# Refining a nanobody against an FkbM methyltransferase domain protein

The target is a methyltransferase FkbM domain-containing protein from the Parcubacteria group: MLRNLNFEGHKITFEERDEVDRSVAAEIFKFREYRAAEPVIKSAKTIIDVGAHVGLFSLYCLALNPAVKVIALEPEPNNFARLTGTLALNSVTSVRATPLALAAKTGQARLLLAPDSHNHHLVPKDDPGEGISVKTASLSGLRKQEKLGPIDLIKMDIEGGEYEVVASWTPTDFASVKNIILEYHDTVKNGRKILEKIFRENGFGVQTFPNKFCRRLGFIWANNKRK

The starting binder is a nanobody (VHH): QVKLQESGGGLVQPGGSLRLSCASSVPISSFVLIGWYRQAPGKQRELVAGIINGIRKIYADSVKGRFTISRDDAKNTVFLQMNSLTTEDTAVYYCNAFTLRRGRIIAYWGQGTQVTVSS

Structure prediction before any mutation:
């Protein structure tokens, strides 16, 4: 089903295939779950959309700032096809879509396929679940590959992979990023407090926005205090 | 490098039918999106119908059930069958396609073909 909505004076068009697509669109455009990042988005030069899925966050950024450069990472081939289709439906030529997962290491990893396409996540090579091989990049690898200077915002929603990714960052990696908005997915092993501690130890101010209905989910807003 | 050529427009009475064709210089499977936009006098260009990633057919609400998009891969051609036409369908119809090159979407447009629905 082809859906249209108006956001900040812009018409946004996307394909709604199921209830999840409707819910994600509402979360971004109606409920504005990324609202904490909006002042940064409006003035950003470079944004990385990690876990871009079907591209709605990237469109949200462009509606707020038509001049922003967005690099959208989506490793899963079907989601990547949807991402590029969404960009085409909106005649967006300024986003660089990359079939790549942000990870601790540059290389290859196995992506476990979930029934809900939002819930795909990286797993160890020997995991028995159904999965595919995908290309990965570390943050430093991505910065080199894309020849990036300072990154104004990273949006990260990678279904539990965020802990290992952030824990892998070097001091140079942290210094290259001004702001991060991250959806955390707490598990028995990994909690949001681990992420908060890592960010604070690396010079970031941290605000946390727990989900009202699920305490294991929420957002971290981290801003680099270093100048 | 990508060229799109429309044909099949013309004058038709309300309730009538027309079939538009868009011949592509490259295979249809190479497009992220290929389809039809239209622009009526004094209005903005709007998407009418398209084929996303060679598989999924999409339609604007205003034409759903009346228009059908299809393809002939051997001829690298996309068709728009337009049935039950009304005066609201009067517009220049453009073939439009998008490719992906180095992570970016690139747009191509045909020259347009006039469709006029009048009693």
């Amino acid at each position: 089903m082809l859906r249209n909505l108006n956001f900040e004076g812009h018409k946004i068009t996307f394909e709604e295939r199921d209830e999840v697509d409707r819910s994600v669109a509402a979360e971004i455009f109606k409920f504005r779950e990324y609202r904490a990042a909006e002042p940064v988005i409006k003035s950003a030069k470079t944004i990385i959309d990690v876990g871009a899925h079907v591209g709605l966050f990237s469109l949200y950024c462009l509606a707020l700032n038509p001049a922003v450069k967005v690099i959208a990472l989506e490793p899963e081939p079907n989601n990547f096809a949807r991402l590029t289709g969404t960009l085409a439906l909106n005649s967006v030529t300024s986003v660089r879509a990359t079939p790549l997962a942000l990870a601790a290491k540059t290389g290859q990893a196995r992506l476990l396929l979930a029934p809900d396409s939002h819930n795909h996540h990286l797993v160890p090579k020997d995991d028995p679940g159904e999965g595919i091989s995908v290309k990965t990049a570390s943050l430093s690898g991505l910065r080199k590959q894309e020849k990036l200077g300072p990154i104004d915002l990273i949006k990260m929603d990678i279904e539990g992979g965020e802990y290992e990714v952030v824990a892998s960052w070097t001091p140079t990696d942290f210094a290259s990023v001004k702001n991060i908005i991250l959806e955390y997915h707490d598990t028995v092993k990994n909690g949001r407090k681990i992420l908060e501690k890592i960010f604070r130890e690396n010079g970031f101010g941290v605000q946390t926005f727990p989900n009202k209905f699920c305490r294991r989910l929420g957002f971290i807003w981290a801003n680099n205090k270093r100048k | 490098q990508v060229k799109l050529q429309e044909s099949g427009g013309g004058l038709v009475q309300p309730g009538g039918s027309l079939r538009l064709s868009c011949a592509s210089s490259v295979p249809i499977s190479s497009f992220v999106l290929i389809g039809w936009y239209r622009q009526a006098p004094g209005k903005q260009r709007e998407l009418v119908a398209g084929i996303i990633n060679g598989i999924r057919k999409i339609y604007a609400d205003s034409v759903k059930g009346r228009f059908t998009i299809s393809r002939d891969d051997a001829k690298n051609t996309v068709f728009l069958q337009m049935n039950s036409l009304t005066t609201e369908d009067t517009a220049v119809y453009y073939c439009n396609a998008f490719t992906l090159r180095r992570g970016r979407i690139i747009a191509y447009w045909g020259q347009g073909t006039q469709v006029t629905v009048s009693s």

The site includes a target helix, Phe80 to Leu89, and the loop and strand that follow it, through Pro99. The binder's CDR1 and CDR2 meet the helix, with CDR2 also reaching target Glu15 and Arg17, while CDR3 spans helix, loop and strand. Numbering is sequential along each chain and follows no antibody scheme.

All structures and binding effects here are computed rather than measured, and may be mistaken. Each round modifies the incumbent, the best design so far.

## Round 1: Positions 98 and 100

Binder Phe98 to Tyr and Leu100 to Trp, both in CDR3, leave the ranking about the same.

Tyr98 keeps the contacts with target Ala88 and Ser91 and adds a hydrogen bond to the serine. Trp100 still meets target Phe80 and Thr84, extends to Ala97 and Pro99, and hydrogen-bonds to the Ala97 backbone. Nearby, binder Ile105 trades target Ala88 for Thr93, and binder Arg104 stops resting on target Arg96. These shifts may offset the gains. The starting design remains the incumbent.

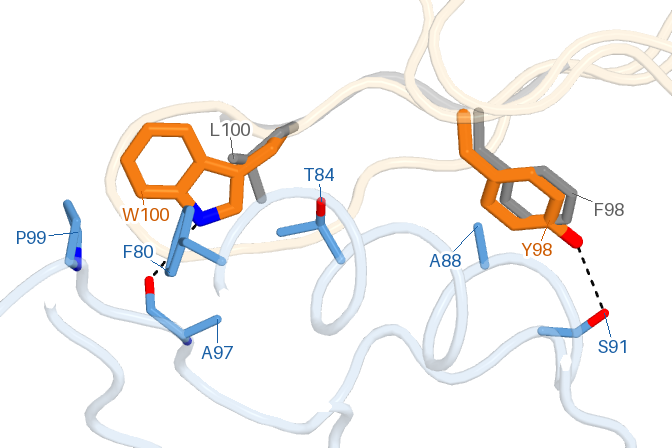
Binder Phe98 to Tyr and Leu100 to Trp, with old side chains gray, new ones orange, and target residues, including Phe80, Ser91 and Ala97, blue. These views use one predicted model apiece and draw its polar contacts as dashes; some don't hold up in repeat predictions, and the text doesn't count them.

## Round 2: Positions 98 and 105

With binder Phe98 to His and Ile105 to Leu, predicted binding is essentially unchanged.

The smaller His98 ring keeps target Ala88 but loses Ser91. Leu105 holds target Leu87 and Ala88 but gives up Thr84. Either these losses matter little or the two substitutions compensate for each other. Neither is kept.

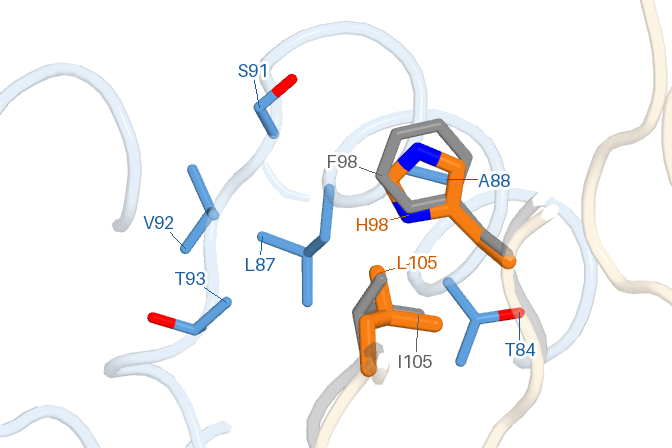
Binder Phe98 to His and Ile105 to Leu, beside target Thr84, Leu87, Ala88 and Ser91.

## Round 3: Positions 33 and 59

Binder Leu33 to Glu in CDR1, with Tyr59 to His in CDR2, ranks far worse.

Leu33 lies against target Ala88 and Leu89 in the incumbent, whereas Tyr59 only grazes target Leu2. The variant cannot be placed reliably, so its contacts are unknown. A plausible cause is the cost of stripping water from a carboxylate to set it on a nonpolar patch, though His59 may contribute. The incumbent stands.

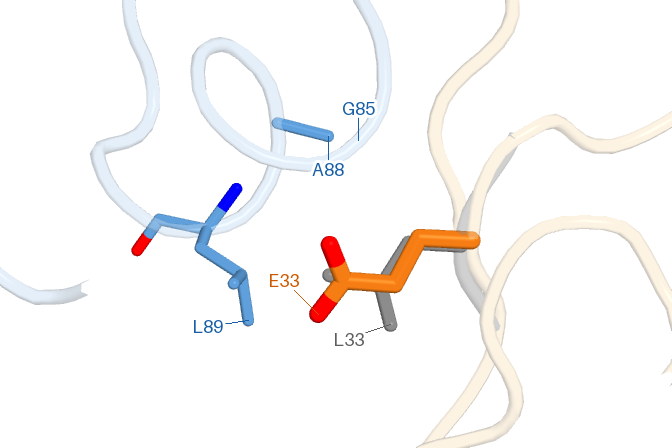
Binder Leu33 to Glu, overlaid on the incumbent's pose near target Gly85, Ala88 and Leu89.

## Round 4: Positions 103 and 105

Pairing Gly103 to Asn with Ile105 to Phe in the binder's CDR3 is predicted to diminish binding greatly.

Gly103 originally forms a main-chain hydrogen bond with the backbone of target Ala97, and Ile105 nestles against target Thr84, Leu87 and Ala88. Added bulk may disturb this close fit, but the variant yields no trustworthy pose to confirm it. Both substitutions are dropped.

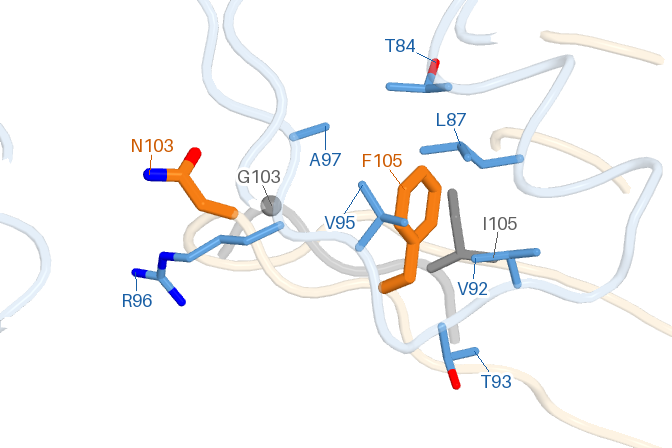
Binder Gly103 to Asn and Ile105 to Phe, with target Thr84, Leu87, Arg96 and Ala97.

## Round 5: Positions 98 and 100

A binder carrying Phe98 to His and Leu100 to Val is far inferior by the score.

His98 again loses target Ser91, though it touches Ala88 and now hydrogen-bonds to its backbone. Valine, shorter than leucine, retains target Thr84 but no longer reaches Phe80. Since His98 is tolerated in round 2, the lost Phe80 contact is the likelier cause, although the partner substitution differs there. The incumbent is unchanged.

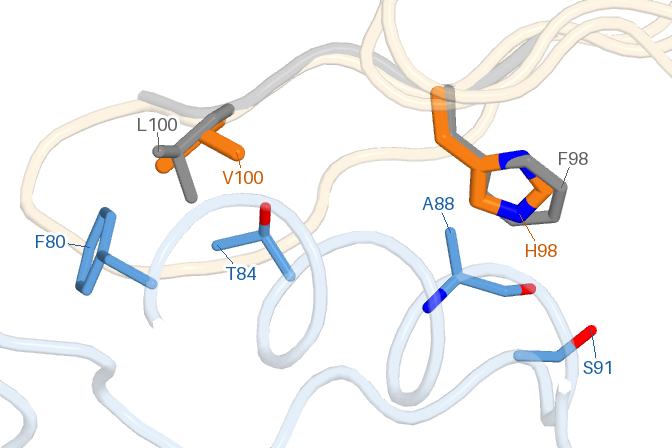
Binder Phe98 to His and Leu100 to Val, facing target Phe80, Thr84, Ala88 and Ser91.

## Round 6: Positions 103 and 105

After binder Gly103 to Gln and Ile105 to Thr, predicted binding is much weaker.

Gln103 preserves the backbone bond to target Ala97 and adds hydrogen bonds to target Arg96 and Thr98. Thr105 bonds to the backbone of target Val92. However, isoleucine's packing against the helix disappears, as does the backbone bond from binder Arg102 to target Arg96. New hydrogen bonds must compete with water and probably fail to repay these losses. The pair is discarded.

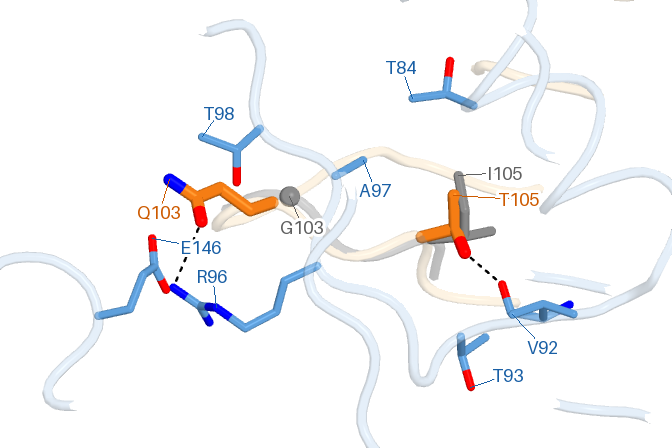
Binder Gly103 to Gln and Ile105 to Thr, near target Val92, Arg96, Ala97 and Thr98.

## Round 7: Positions 53 and 105

Binder Asn53 to Thr in CDR2, combined with Ile105 to Thr, ranks much worse.

Asn53 hydrogen-bonds to the backbone of target Ala81, while Thr53 finds no lasting partner. Thr105 again exchanges helix packing for a bond to the target Val92 backbone. Two large losses sharing Thr105 suggest that this position needs a nonpolar side chain, though neither isolates it. The starting design holds.

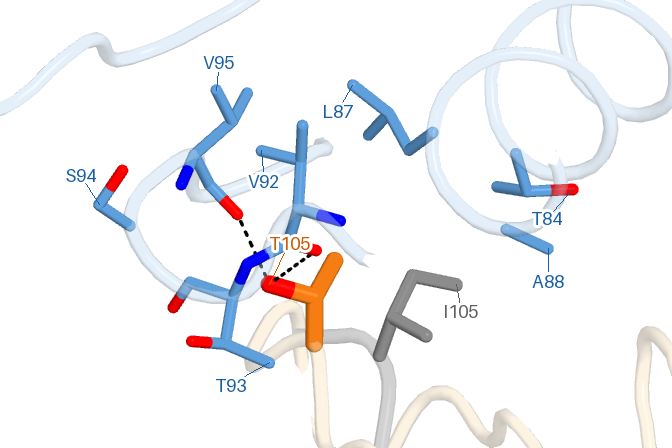
Binder Ile105 to Thr, among target Thr84, Leu87, Ala88 and Val92.

## Round 8: Positions 105 and 107

Together, Ile105 to Leu and Ala107 to Gln in the binder's CDR3 are predicted to boost binding.

Leu105 stays on target Leu87 and Ala88 and meets Thr93 in place of Thr84. Ala107 has no stable contact, whereas the longer Gln107 brushes target Ser91 and Thr93. Fuller coverage of the target loop may help, but such small changes neither clearly explain the gain nor assign it to one residue. The variant with Leu105 and Gln107 becomes the incumbent.

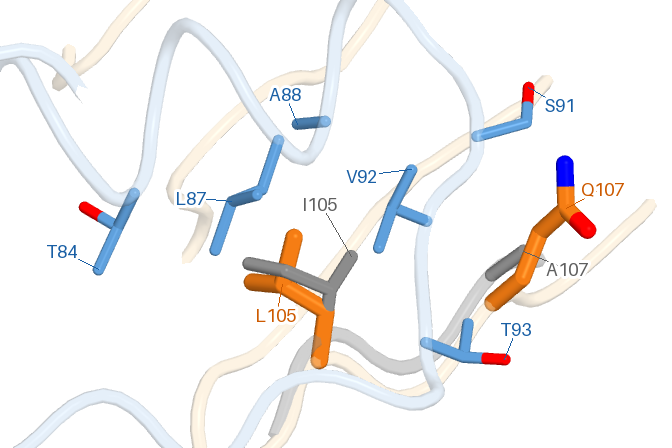
Binder Ile105 to Leu and Ala107 to Gln, alongside target Leu87, Ala88, Ser91 and Thr93.

## Round 9: Positions 56 and 105

Binder Arg56 to Tyr in CDR2 and Leu105 to Glu make predicted binding far weaker.

Arg56 forms a salt bridge with target Glu15, which tyrosine cannot replace. Glu105 brings a charge where leucine meets target Leu87, Ala88 and Thr93. Either change could be costly, and no dependable pose emerges to distinguish them. Neither is carried forward.

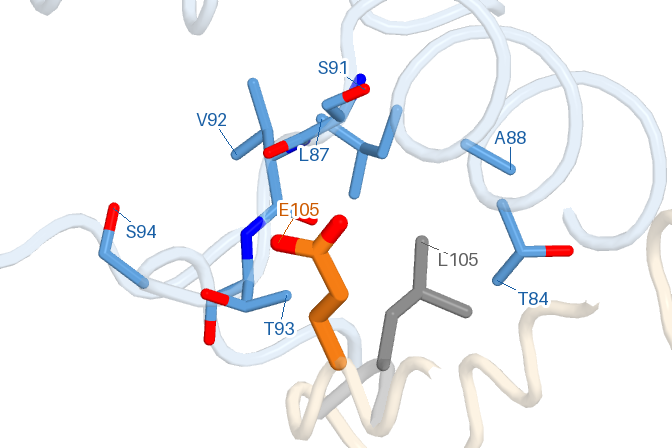
Binder Leu105 to Glu, superimposed on the incumbent's pose by target Leu87, Ala88 and Thr93.

## Round 10: Positions 100 and 105

With Leu100 to Tyr and Leu105 to Phe, the binder is greatly inferior by the score.

Tyr100 keeps target Phe80 and Thr84 and adds packing and a backbone hydrogen bond at Ala97. Phe105 gains target Thr84 and Ala97 but loses Ala88, and binder Arg104 comes off target Arg96. The contacts alone do not explain so large a drop. Phe105 also features in round 4, so its ring may be too bulky here. The round 8 design stays.

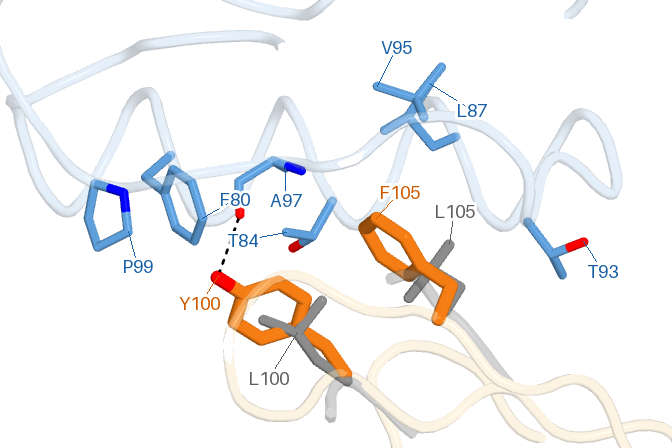
Binder Leu100 to Tyr and Leu105 to Phe, against target Phe80, Thr84, Leu87 and Ala97.

## Round 11: Positions 32 and 102

Binder Val32 to Ile in CDR1 and Arg102 to Ser in CDR3 rank about level with the incumbent.

Ile32 rests on target Thr84 just as valine does. Ser102 preserves the backbone hydrogen bond to target Arg96, which apparently does not require a long, charged side chain on the binder. With no clear gain, the incumbent is retained.

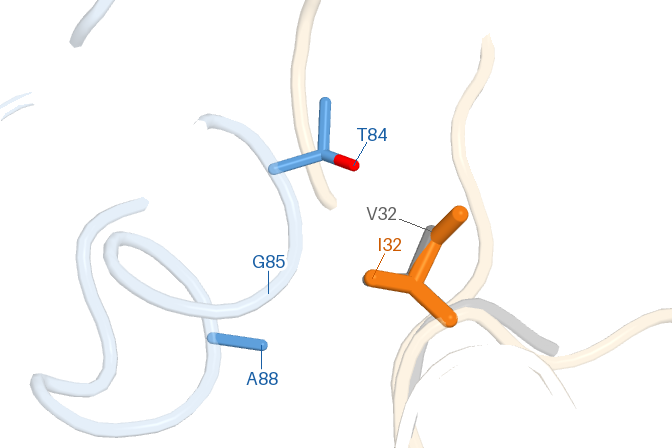
Binder Val32 to Ile, next to target Thr84, Gly85 and Ala88.

## Round 12: Positions 100 and 104

Binder Leu100 to Tyr and Arg104 to Tyr give a design that is superior by the score.

Tyr100 again keeps target Phe80 and Thr84 while reaching Ala97 and bonding to its backbone. Arg104 touches target Arg96 but sits near the like charge of target Lys69; neutral Tyr104 lies along target Ser94, Val95 and Arg96. Binder Leu105 also picks up target Thr84. Less repulsion and broader packing plausibly explain the gain, though the share of each tyrosine is unknown. The result also points toward Phe105 as the liability in round 10. Both tyrosines join the incumbent.

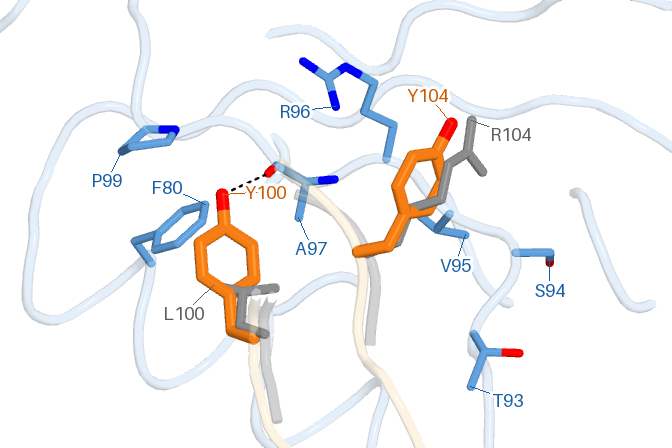
Binder Leu100 to Tyr and Arg104 to Tyr, with target Phe80, Ser94, Val95, Arg96 and Ala97.

## Round 13: Positions 56 and 98

Binder Arg56 to Tyr and Phe98 to His are predicted to diminish binding.

Tyr56 still touches target Arg17 and removes the charge repulsion there, but forfeits the packing and salt bridge with target Glu15. His98 keeps target Ala88 and loses Ser91. Given round 2, the missing salt bridge is a reasonable suspect, although histidine may share the cost. Neither substitution is adopted.

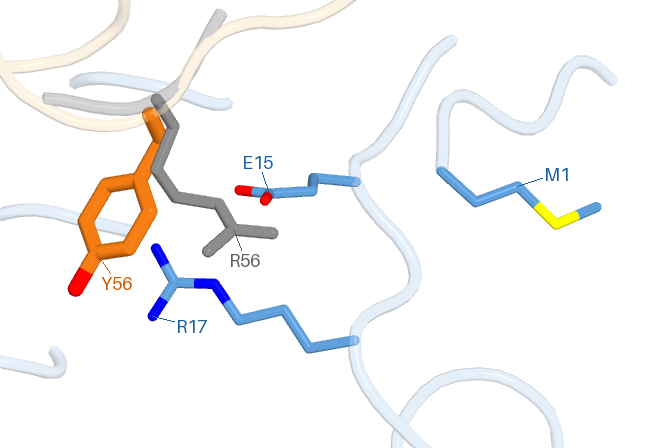
Binder Arg56 to Tyr, near target Met1, Glu15 and Arg17.

## Round 14: Positions 98 and 103

The binder with Phe98 to Val and Gly103 to Pro ranks far worse.

Val98 reaches target Ala88 but not Ser91. Pro103 retains the backbone bond to target Ala97 and leans on target Arg96, which gains a hydrogen bond from binder Tyr104. Binder Arg102, however, loses its bond to Arg96 and approaches the positive charge of target Lys135. Rigid proline may distort CDR3, and losing the ring at binder position 98 may add to the penalty. The incumbent stands.

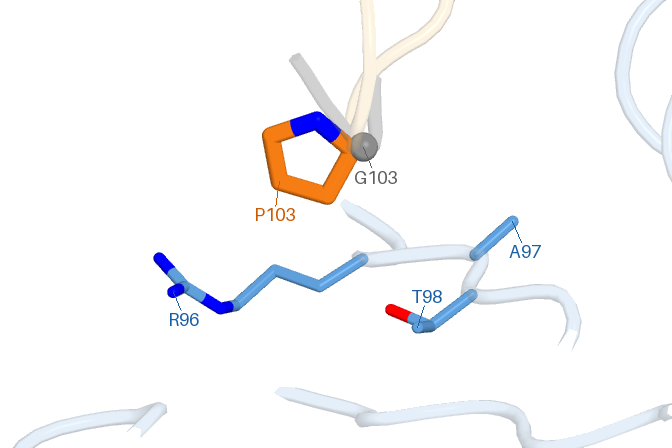
Binder Gly103 to Pro, beside target Arg96, Ala97 and Thr98.

## The resulting design and its lessons

The best design is that of round 12, carrying Leu100 to Tyr, Arg104 to Tyr, Ile105 to Leu and Ala107 to Gln. It ranks far better than the start, and its interface is modelled with confidence.

Its sequence is: QVKLQESGGGLVQPGGSLRLSCASSVPISSFVLIGWYRQAPGKQRELVAGIINGIRKIYADSVKGRFTISRDDAKNTVFLQMNSLTTEDTAVYYCNAFTYRRGYLIQYWGQGTQVTVSS

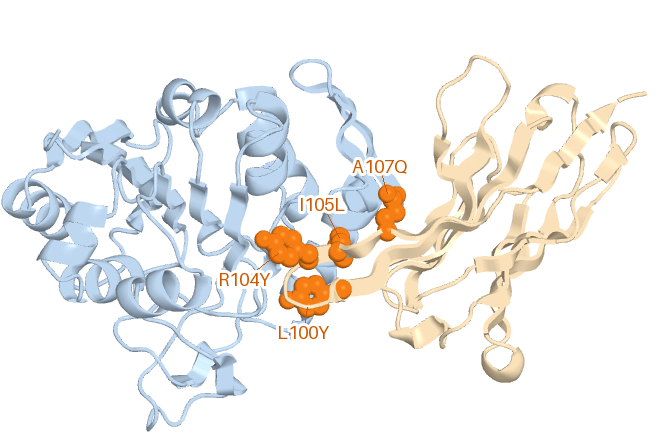
The whole final complex, with the target pale blue, the binder pale orange and the substituted side chains as orange spheres.

Because every substitution comes in a pair, preferences at single positions are inferences. The predictions favor a CDR3 that covers the target's helix, loop and strand together. Binder position 100 suits a side chain long enough to reach target Phe80, with tyrosine also bonding to Ala97. Position 104 suits a neutral aromatic along target Ser94 to Arg96, and position 105 a medium aliphatic against target Leu87 and Ala88, accompanied here by Gln107 at the edge.

They also favor keeping the binder's nonpolar Leu33 and aromatic Phe98 on the helix, Asn53 bonded to its backbone, Arg56 paired with target Glu15, and Gly103 against the strand. They disfavor polar, charged or aromatic residues at binder position 105, a charge at 33, a shorter side chain at 100 and replacement of the glycine at 103. Extra hydrogen bonds appear to be a poor exchange for lost nonpolar packing on this target.